# A nanobody against a MobA-like NTP transferase from Coprothermobacter

The surface this nanobody covers takes in exposed strands, their neighbouring loops and the end of a helix, with hydrophobic side chains lying beside accessible backbone. It belongs to a MobA-like NTP transferase domain-containing protein from Coprothermobacter. Every structure and effect described here comes from computation, not measurement.

Target sequence: MASSTAVVILCGGVSRRLGVSKALLQVKGKPLFKVVEENLSPLGLPVYLVSKVPFESGEIPLILDIFEADTPLAGVLTALSTLQYQNYLFTAVDMPVLPKEAVVPLLEYHCEHESSVFYSINGFLQPFPSLVQSSVVNHILTCYQHRFYKLTEVFSSIPHVLLPFMGDPNVFLNVNTWKDWEGFNSSAPNYCPMHEHFA

Starting nanobody: QVQLQESGGGLVQAGGSLRLSCAASGNIDDDWTVGWYRQAPGKEREFVAGINDLGTGYADSVKGRFTISRDNAKNTVYLQMNSLKPEDTAVYYCAAQRKGSTRIYWGQGTQVTVSS

Here is the predicted structure of the unmutated complex.
Amino acid sequence: MASSTAVVILCGGVSRRLGVSKALLQVKGKPLFKVVEENLSPLGLPVYLVSKVPFESGEIPLILDIFEADTPLAGVLTALSTLQYQNYLFTAVDMPVLPKEAVVPLLEYHCEHESSVFYSINGFLQPFPSLVQSSVVNHILTCYQHRFYKLTEVFSSIPHVLLPFMGDPNVFLNVNTWKDWEGFNSSAPNYCPMHEHFA
Amino acid sequence: QVQLQESGGGLVQAGGSLRLSCAASGNIDDDWTVGWYRQAPGKEREFVAGINDLGTGYADSVKGRFTISRDNAKNTVYLQMNSLKPEDTAVYYCAAQRKGSTRIYWGQGTQVTVSS
């Protein structure tokens, strides 16, 4: 039986601030898309990138998103409409610290309930990471066509179960917030010269 | 394998119109996503318009001015560009990707120049 689940990393398009795709941002010497792929590749699931712009992705397959709206819903619709898996584990490319352990519960809860699965934090549905069944593609398309782009509202309107997130929510930090958080929680350069006793 | 050939580019005054064609050497029916992209000097290639079996999509900068269409009998995708502006000046590329495939086929591009 073919794999029923694929991982999809939503890359969006060209960042207006950067002039290039956010997926290509360098994080510790690697493109951001590669950092996110490496975090999740240990799941052993097929991994795809969805992007409005082409870029060199190495061996990671890239699927072109032709739906223009500046919303992750366009990328979700692209994956659901062009790939042939039963379920999709979605994440955004700008979540560089998301480990596989933070997404495994979505996969397990789906197996138990046979449903799309979203985390909740403080009672609020979290759109990423998420497990989305392919069966909802026509509902998603209808939402997109009517310009209902708020992902929390769209996901709330499909059949789903909520899973309270019980881990460290810092695993969901986006790349900009993560860099600020890392800088705040990091000491000065991580060395201890013998000469700093006197300042 | 599919080869793509763009045509219809050229020099046009602002406010004018052009129609670009993307002709394929093989079948590019409704199982294919076809997109138009453009690249101005010193800039990254950006999405312009796309078409597949679920519909069409447009960049915000071209909505209402550009129209993408497909003629399956001719294996050709068109981009009708109306109300052209100098900022539309770029090399225009078509790309095609079959549903379920990761292979993207690109054309060699056609120059569009819009003078003020």

Numbering runs sequentially along each chain, without an antibody scheme, and residues belong to the binder unless marked as the target's. Each variant is built on and compared with the incumbent, the best design up to that point.

At the start, CDR1 and CDR2 meet target I66, while CDR3 runs along target L62 to L64 and reaches target T82. Framework residues cover target P54 and V20.

## The helix end around target T82

Y58H/G100A changes both CDR2 and CDR3. Y58 only grazes target E68, and G100 makes a backbone-to-backbone hydrogen bond with target T82. The variant is predicted to bind more tightly and becomes the incumbent. A100 keeps that bond and adds packing on target Q84, L54 picks up target L141, and H58 still only grazes target E68. The added methyl group is a plausible contributor, though the two mutations cannot be separated.

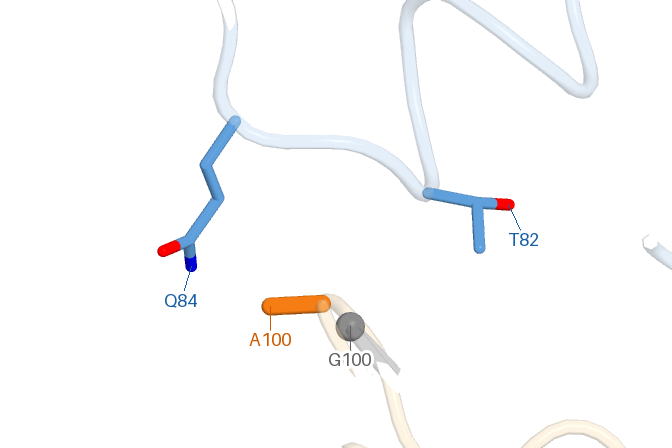
G100A beside target T82 and Q84, with the old side chain in gray, the new one in orange and target residues in blue. These views use one predicted model apiece and draw its polar contacts as dashes; some don't hold up in repeat predictions, and the text doesn't count them.

N52R replaces a CDR2 asparagine that packs on target I66. It yields a much tighter binder in the prediction and is carried forward. R52 packs on target I66 and F67 and hydrogen bonds to target S81 and T82, including the backbone of the serine. Arginine probably suits this spot because its long stem can lie across hydrophobic residues while its guanidinium group reaches oxygens at the helix end.

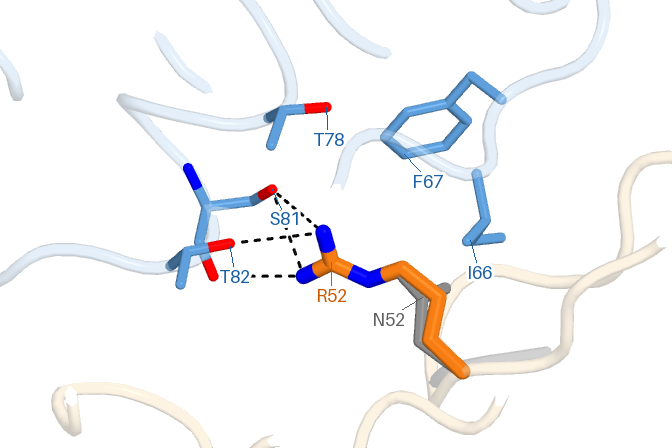
N52R with target I66, F67, T78, S81 and T82.

A100Y enlarges the alanine that bonds to the backbone of target T82 and packs on target Q84. Set against the incumbent, its computed binding is superior, and the tyrosine stays. Y100 preserves the backbone bond and packs across target T82, L83 and Q84. The broader contact of the ring appears to outweigh the loss of the hydrogen bond from R52 to target T82.

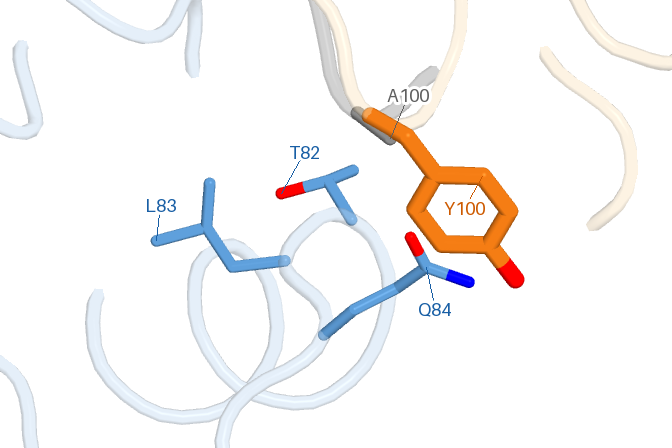
A100Y with target T82, L83 and Q84.

## Target I66 and the strand leading to it

T33N alters a CDR1 threonine that packs on target I66. The variant is expected to bind far more loosely and is dropped. No reliable pose emerges, so its contacts are unknown. Asparagine lacks threonine's methyl group and branched shape, and its amide may be a poor partner for isoleucine.

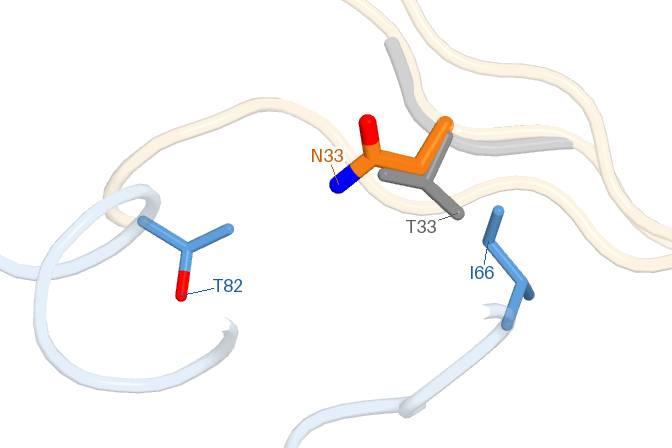
T33N, laid onto the incumbent's pose, with target I66 and T82.

Y100S/I104V shrinks two CDR3 residues: Y100, which covers target T82 to Q84, and I104, which packs on target L64. The pair yields a far looser modelled binder and is set aside. S100 now meets target E112 and H113, and V104 meets target P164 and M166, well away from their former partners. R45, Q97 and T102 lose their packing on target P54, L64 and Y48 respectively. Trimming both side chains may leave too little to hold CDR3 at its site.

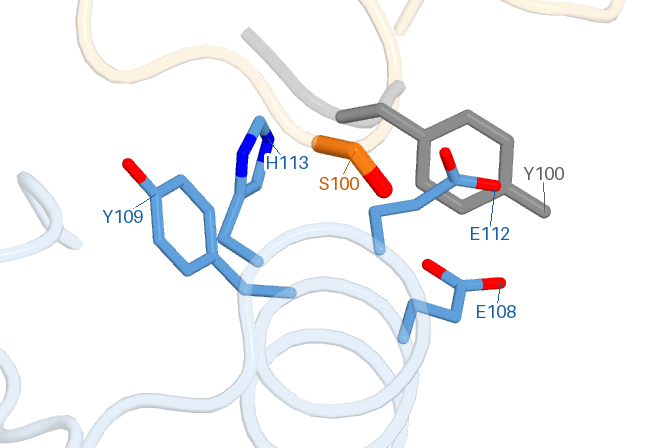
Y100S, with the incumbent laid onto the variant's pose, near target E108, Y109, E112 and H113.

I51Y/G57Y puts two aromatic rings into CDR2, where I51 brushes target I66 and G57 brushes target I66 and E68. Predicted binding is far inferior to that of the incumbent, which stands. The complex is too uncertain to interpret. Either ring could crowd the interface or distort the loop that presents R52.

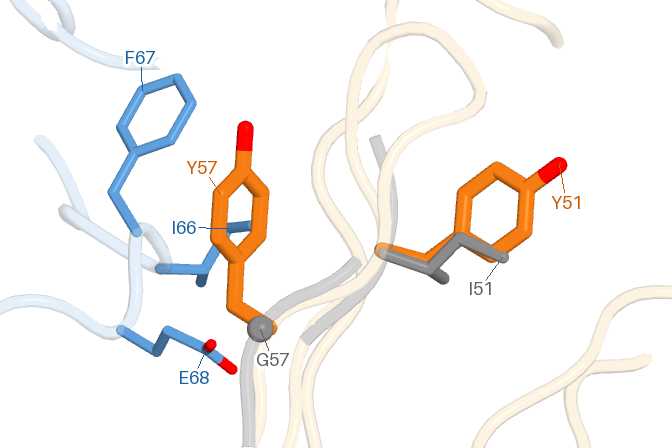
I51Y/G57Y, laid onto the incumbent's pose, with target I66, F67 and E68.

G50L adds a side chain at the base of CDR2, where glycine makes only marginal contact with target I66. The model points to much looser binding, and G50 is retained. The nanobody adopts a different pose, with L50 on target M166. Leucine would suit an isoleucine chemically, so the likelier problem is lack of room in the original arrangement.

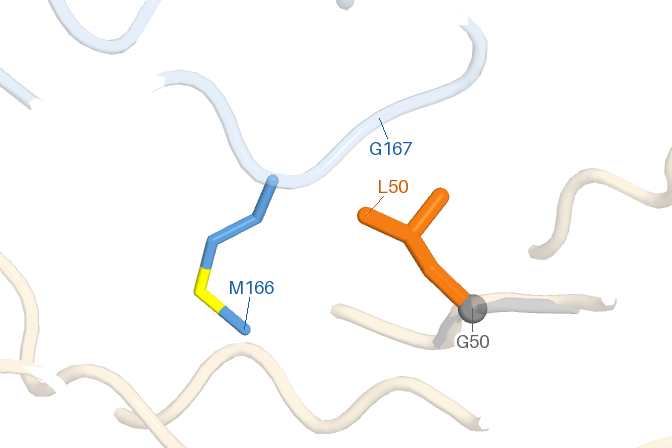
G50L, with the incumbent laid onto the variant's pose, near target M166 and G167.

## The flanks of CDR2 and CDR3

I51T/S101H changes two peripheral residues, I51 near target I66 and S101 near target I63, each hardly in contact. The pair yields a tighter predicted binder, which takes over as incumbent. T51 still only brushes target I66, and H101 brushes target I63 and T82. These contacts do not explain the gain, and neither mutation can be credited alone.

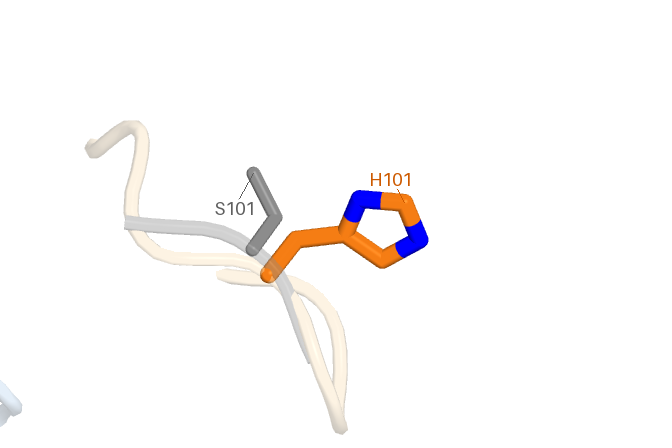
S101H, with no target residue close enough to be drawn.

G55L/T102V replaces a CDR2 glycine at the edge of target I66 and a CDR3 threonine that packs on target Y48 and P61. Against the new incumbent, computed binding is far inferior, and the variant is discarded. It has no dependable pose. Valine keeps threonine's shape but lacks its hydroxyl, while leucine restricts a backbone that glycine leaves free, and either change could be responsible.

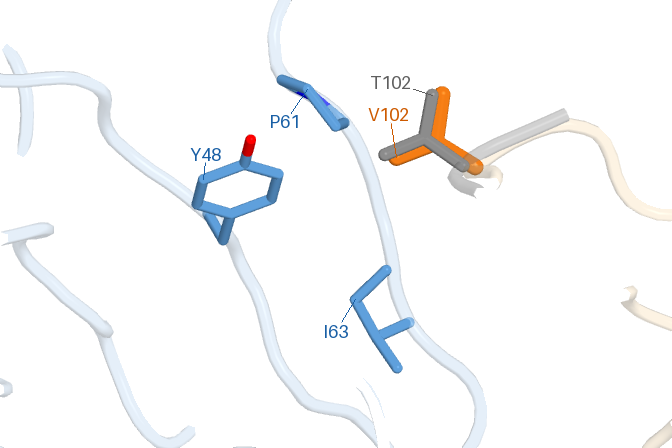
T102V with target Y48, P61 and I63.

K99G removes a CDR3 side chain that lies only lightly against target S81 and T82. Binding is likely much looser according to the model, so K99 stays. No convincing pose is found, and the lysine's sparse contacts do not account for the loss. Glycine may make the loop too flexible to position Y100 next door.

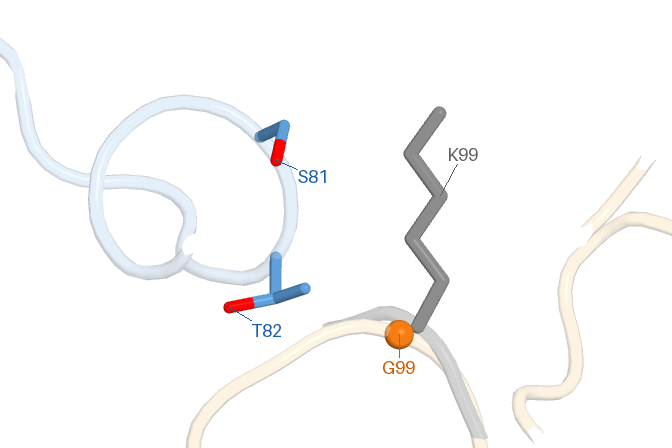
K99G, laid onto the incumbent's pose, with target S81 and T82.

R52K/I104L makes two conservative swaps. R52 packs on target I66 and F67 and bonds to target S81, while I104 packs on target L62 and L64. Together they yield a far looser predicted binder and are not kept. The pose is unresolved. Lysine retains the charge but lacks arginine's flat, multi-donor head, and leucine branches at a different carbon from isoleucine, so both alter shape.

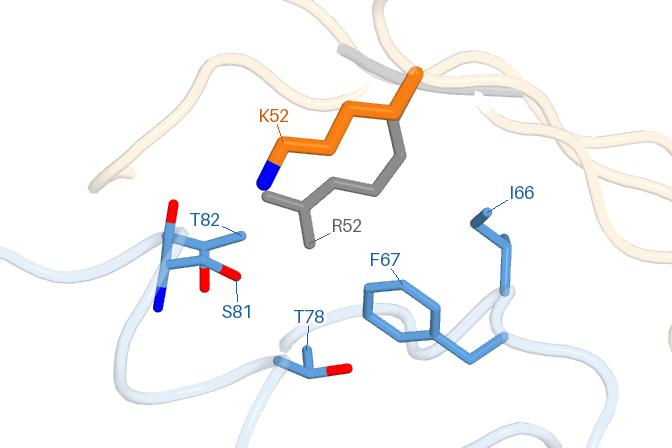
R52K, laid onto the incumbent's pose, with target I66, F67, T78, S81 and T82.

T56V/T102K replaces two threonines, T56 on the fringe of target E68 and T102 against target Y48 and P61. In the comparison, modelled binding is far inferior, and the incumbent holds. The model cannot place this variant with confidence. A long, charged lysine may fit poorly against the two target rings, but T56V could also be the cause.

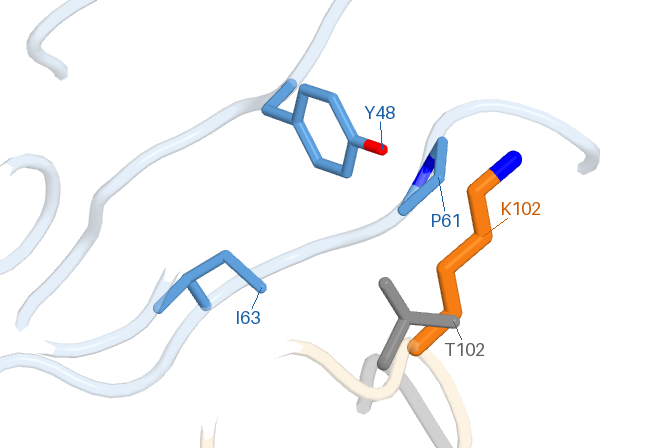
T102K, laid onto the incumbent's pose, with target Y48, P61 and I63.

G55I/Y100L puts aliphatic side chains in place of the glycine bordering target I66 and the tyrosine spanning target T82 to Q84. The variant is predicted to bind much more loosely and goes no further. I55 packs on target I66 and F67, while R52 loses both and R45 loses target P54. L100 touches only target L83, without the backbone bond. Isoleucine seems to displace the arginine, although the smaller residue at position 100 may share the blame.

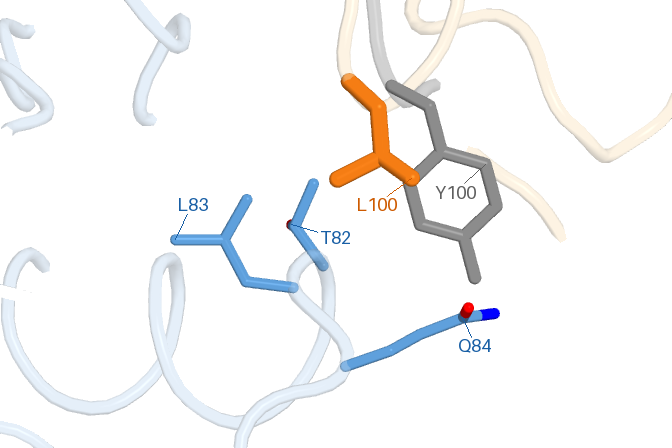
Y100L, with the incumbent laid onto the variant's pose, near target T82, L83 and Q84.

## Along target L62 to E68

I104L on its own changes the isoleucine resting on target L62 and L64. It yields a looser binder in the prediction, and I104 is retained. L104 reaches only target L64, and Q97 loses its packing on that same residue, suggesting that isoleucine's branching fits this strand better. The loss is milder than for R52K/I104L, which implies that R52K carries a cost of its own there.

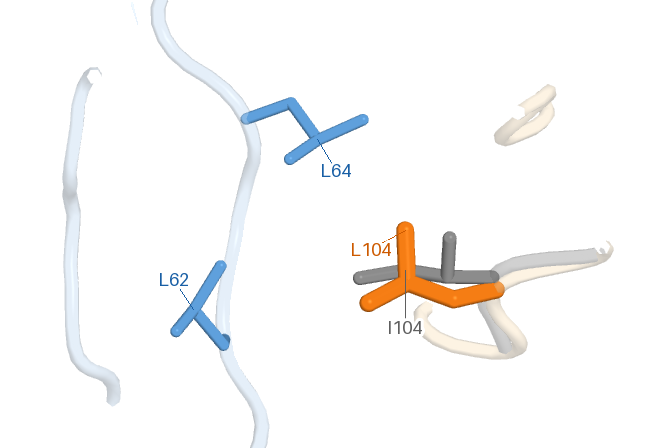
I104L with target L62 and L64.

G55D/H58F replaces the glycine beside target I66 and a histidine that, in the incumbent, has a backbone hydrogen bond to target E68. Its computed binding proves far inferior, and it is left behind. D55 packs on target F67, which L54 loses, and F58 only grazes target E68. R52 gives up its bonds to target S81 and packs on target T82 instead. All three variants with a side chain at position 55 fare badly, hinting that CDR2 needs glycine here, though each carries a second mutation.

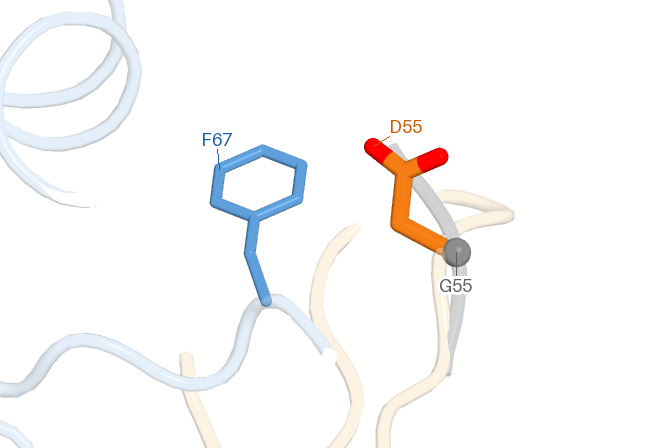
G55D with target F67.

G57S/Y100W enlarges the glycine skirting target I66 and E68 and the tyrosine bonded to the backbone of target T82. Much looser binding is expected, and neither mutation is adopted. There is no trustworthy pose. Tryptophan may be too broad for the space tyrosine occupies, or position 57 may tolerate no side chain, which would also fit I51Y/G57Y.

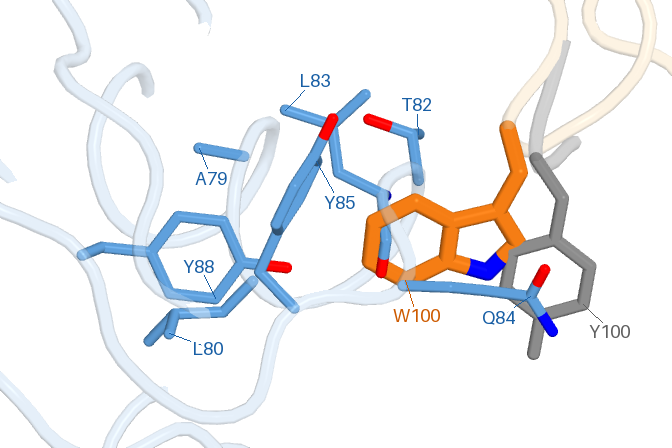
Y100W, laid onto the incumbent's pose, with target A79, L80, T82, L83, Q84, Y85 and Y88.

I104F puts an aromatic ring where isoleucine packs on target L62 and L64. The mutation yields a far looser modelled binder and is rejected. The complex is again uncertain. Taken with the leucine and valine variants, this suggests that the site selects for shape as well as hydrophobicity.

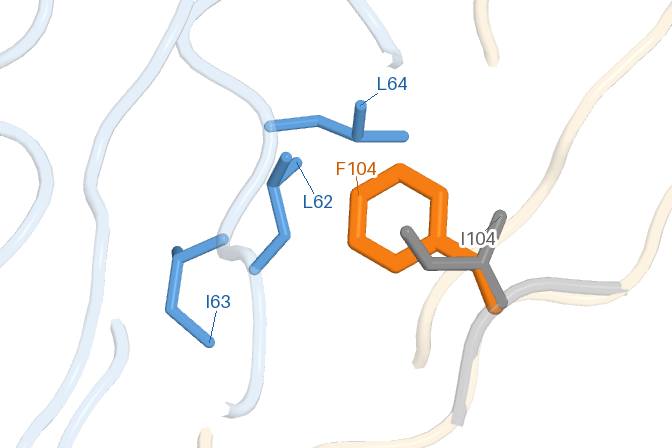
I104F, laid onto the incumbent's pose, with target L62, I63 and L64.

G50E introduces an acid at the glycine that just reaches target I66. Measured against the incumbent only in the model, its binding is far inferior, and glycine remains. No clear pose is predicted. Since hydrophobic leucine also does badly here, crowding is the simplest shared explanation, and burying a charge could add to it.

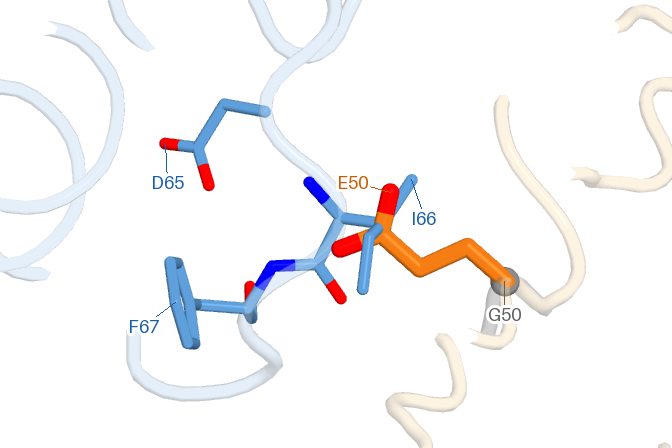
G50E, laid onto the incumbent's pose, with target D65, I66 and F67.

## The interface as a whole

The best design carries I51T/N52R/Y58H/G100Y/S101H. It is predicted to bind far more tightly than the starting nanobody, with a confidently modelled interface.

Final sequence: QVQLQESGGGLVQAGGSLRLSCAASGNIDDDWTVGWYRQAPGKEREFVAGTRDLGTGHADSVKGRFTISRDNAKNTVYLQMNSLKPEDTAVYYCAAQRKYHTRIYWGQGTQVTVSS

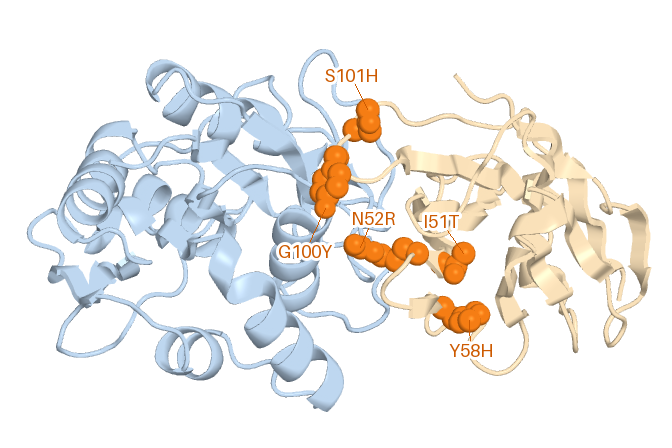
The whole final complex, with the target in pale blue, the binder in pale orange and side chains that differ from the start as orange spheres.

The predictions favor a binder that joins the hydrophobic stretch from target L62 to F67 to the helix end at target S81 and T82. The clearest preference is arginine at position 52, long enough to cover target I66 and F67 while bonding to target S81. Position 100 favors a tyrosine that spreads over target T82 to Q84 and keeps its backbone bond. Compact, branched residues suit the hydrophobic contacts: T33 on target I66, I104 on target L62 and L64, and, on weaker evidence, T102 on target Y48 and P61.

Other contacts in the model are untested but sensible to preserve. Q97 bonds to the backbone of target L62 and L64, F47 packs on target I66, and L54 covers target F67 and L141. Y37, R45 and W106 pack on target P54, and K63 forms a salt bridge with target E68.

The predictions argue against adding a side chain at G50, cutting K99 back to glycine or reshaping I104. Paired mutations also advise caution at G55 and G57. A position that hardly touches this target is not necessarily free to change, and the favored design keeps all three of these CDR2 glycines next to target I66.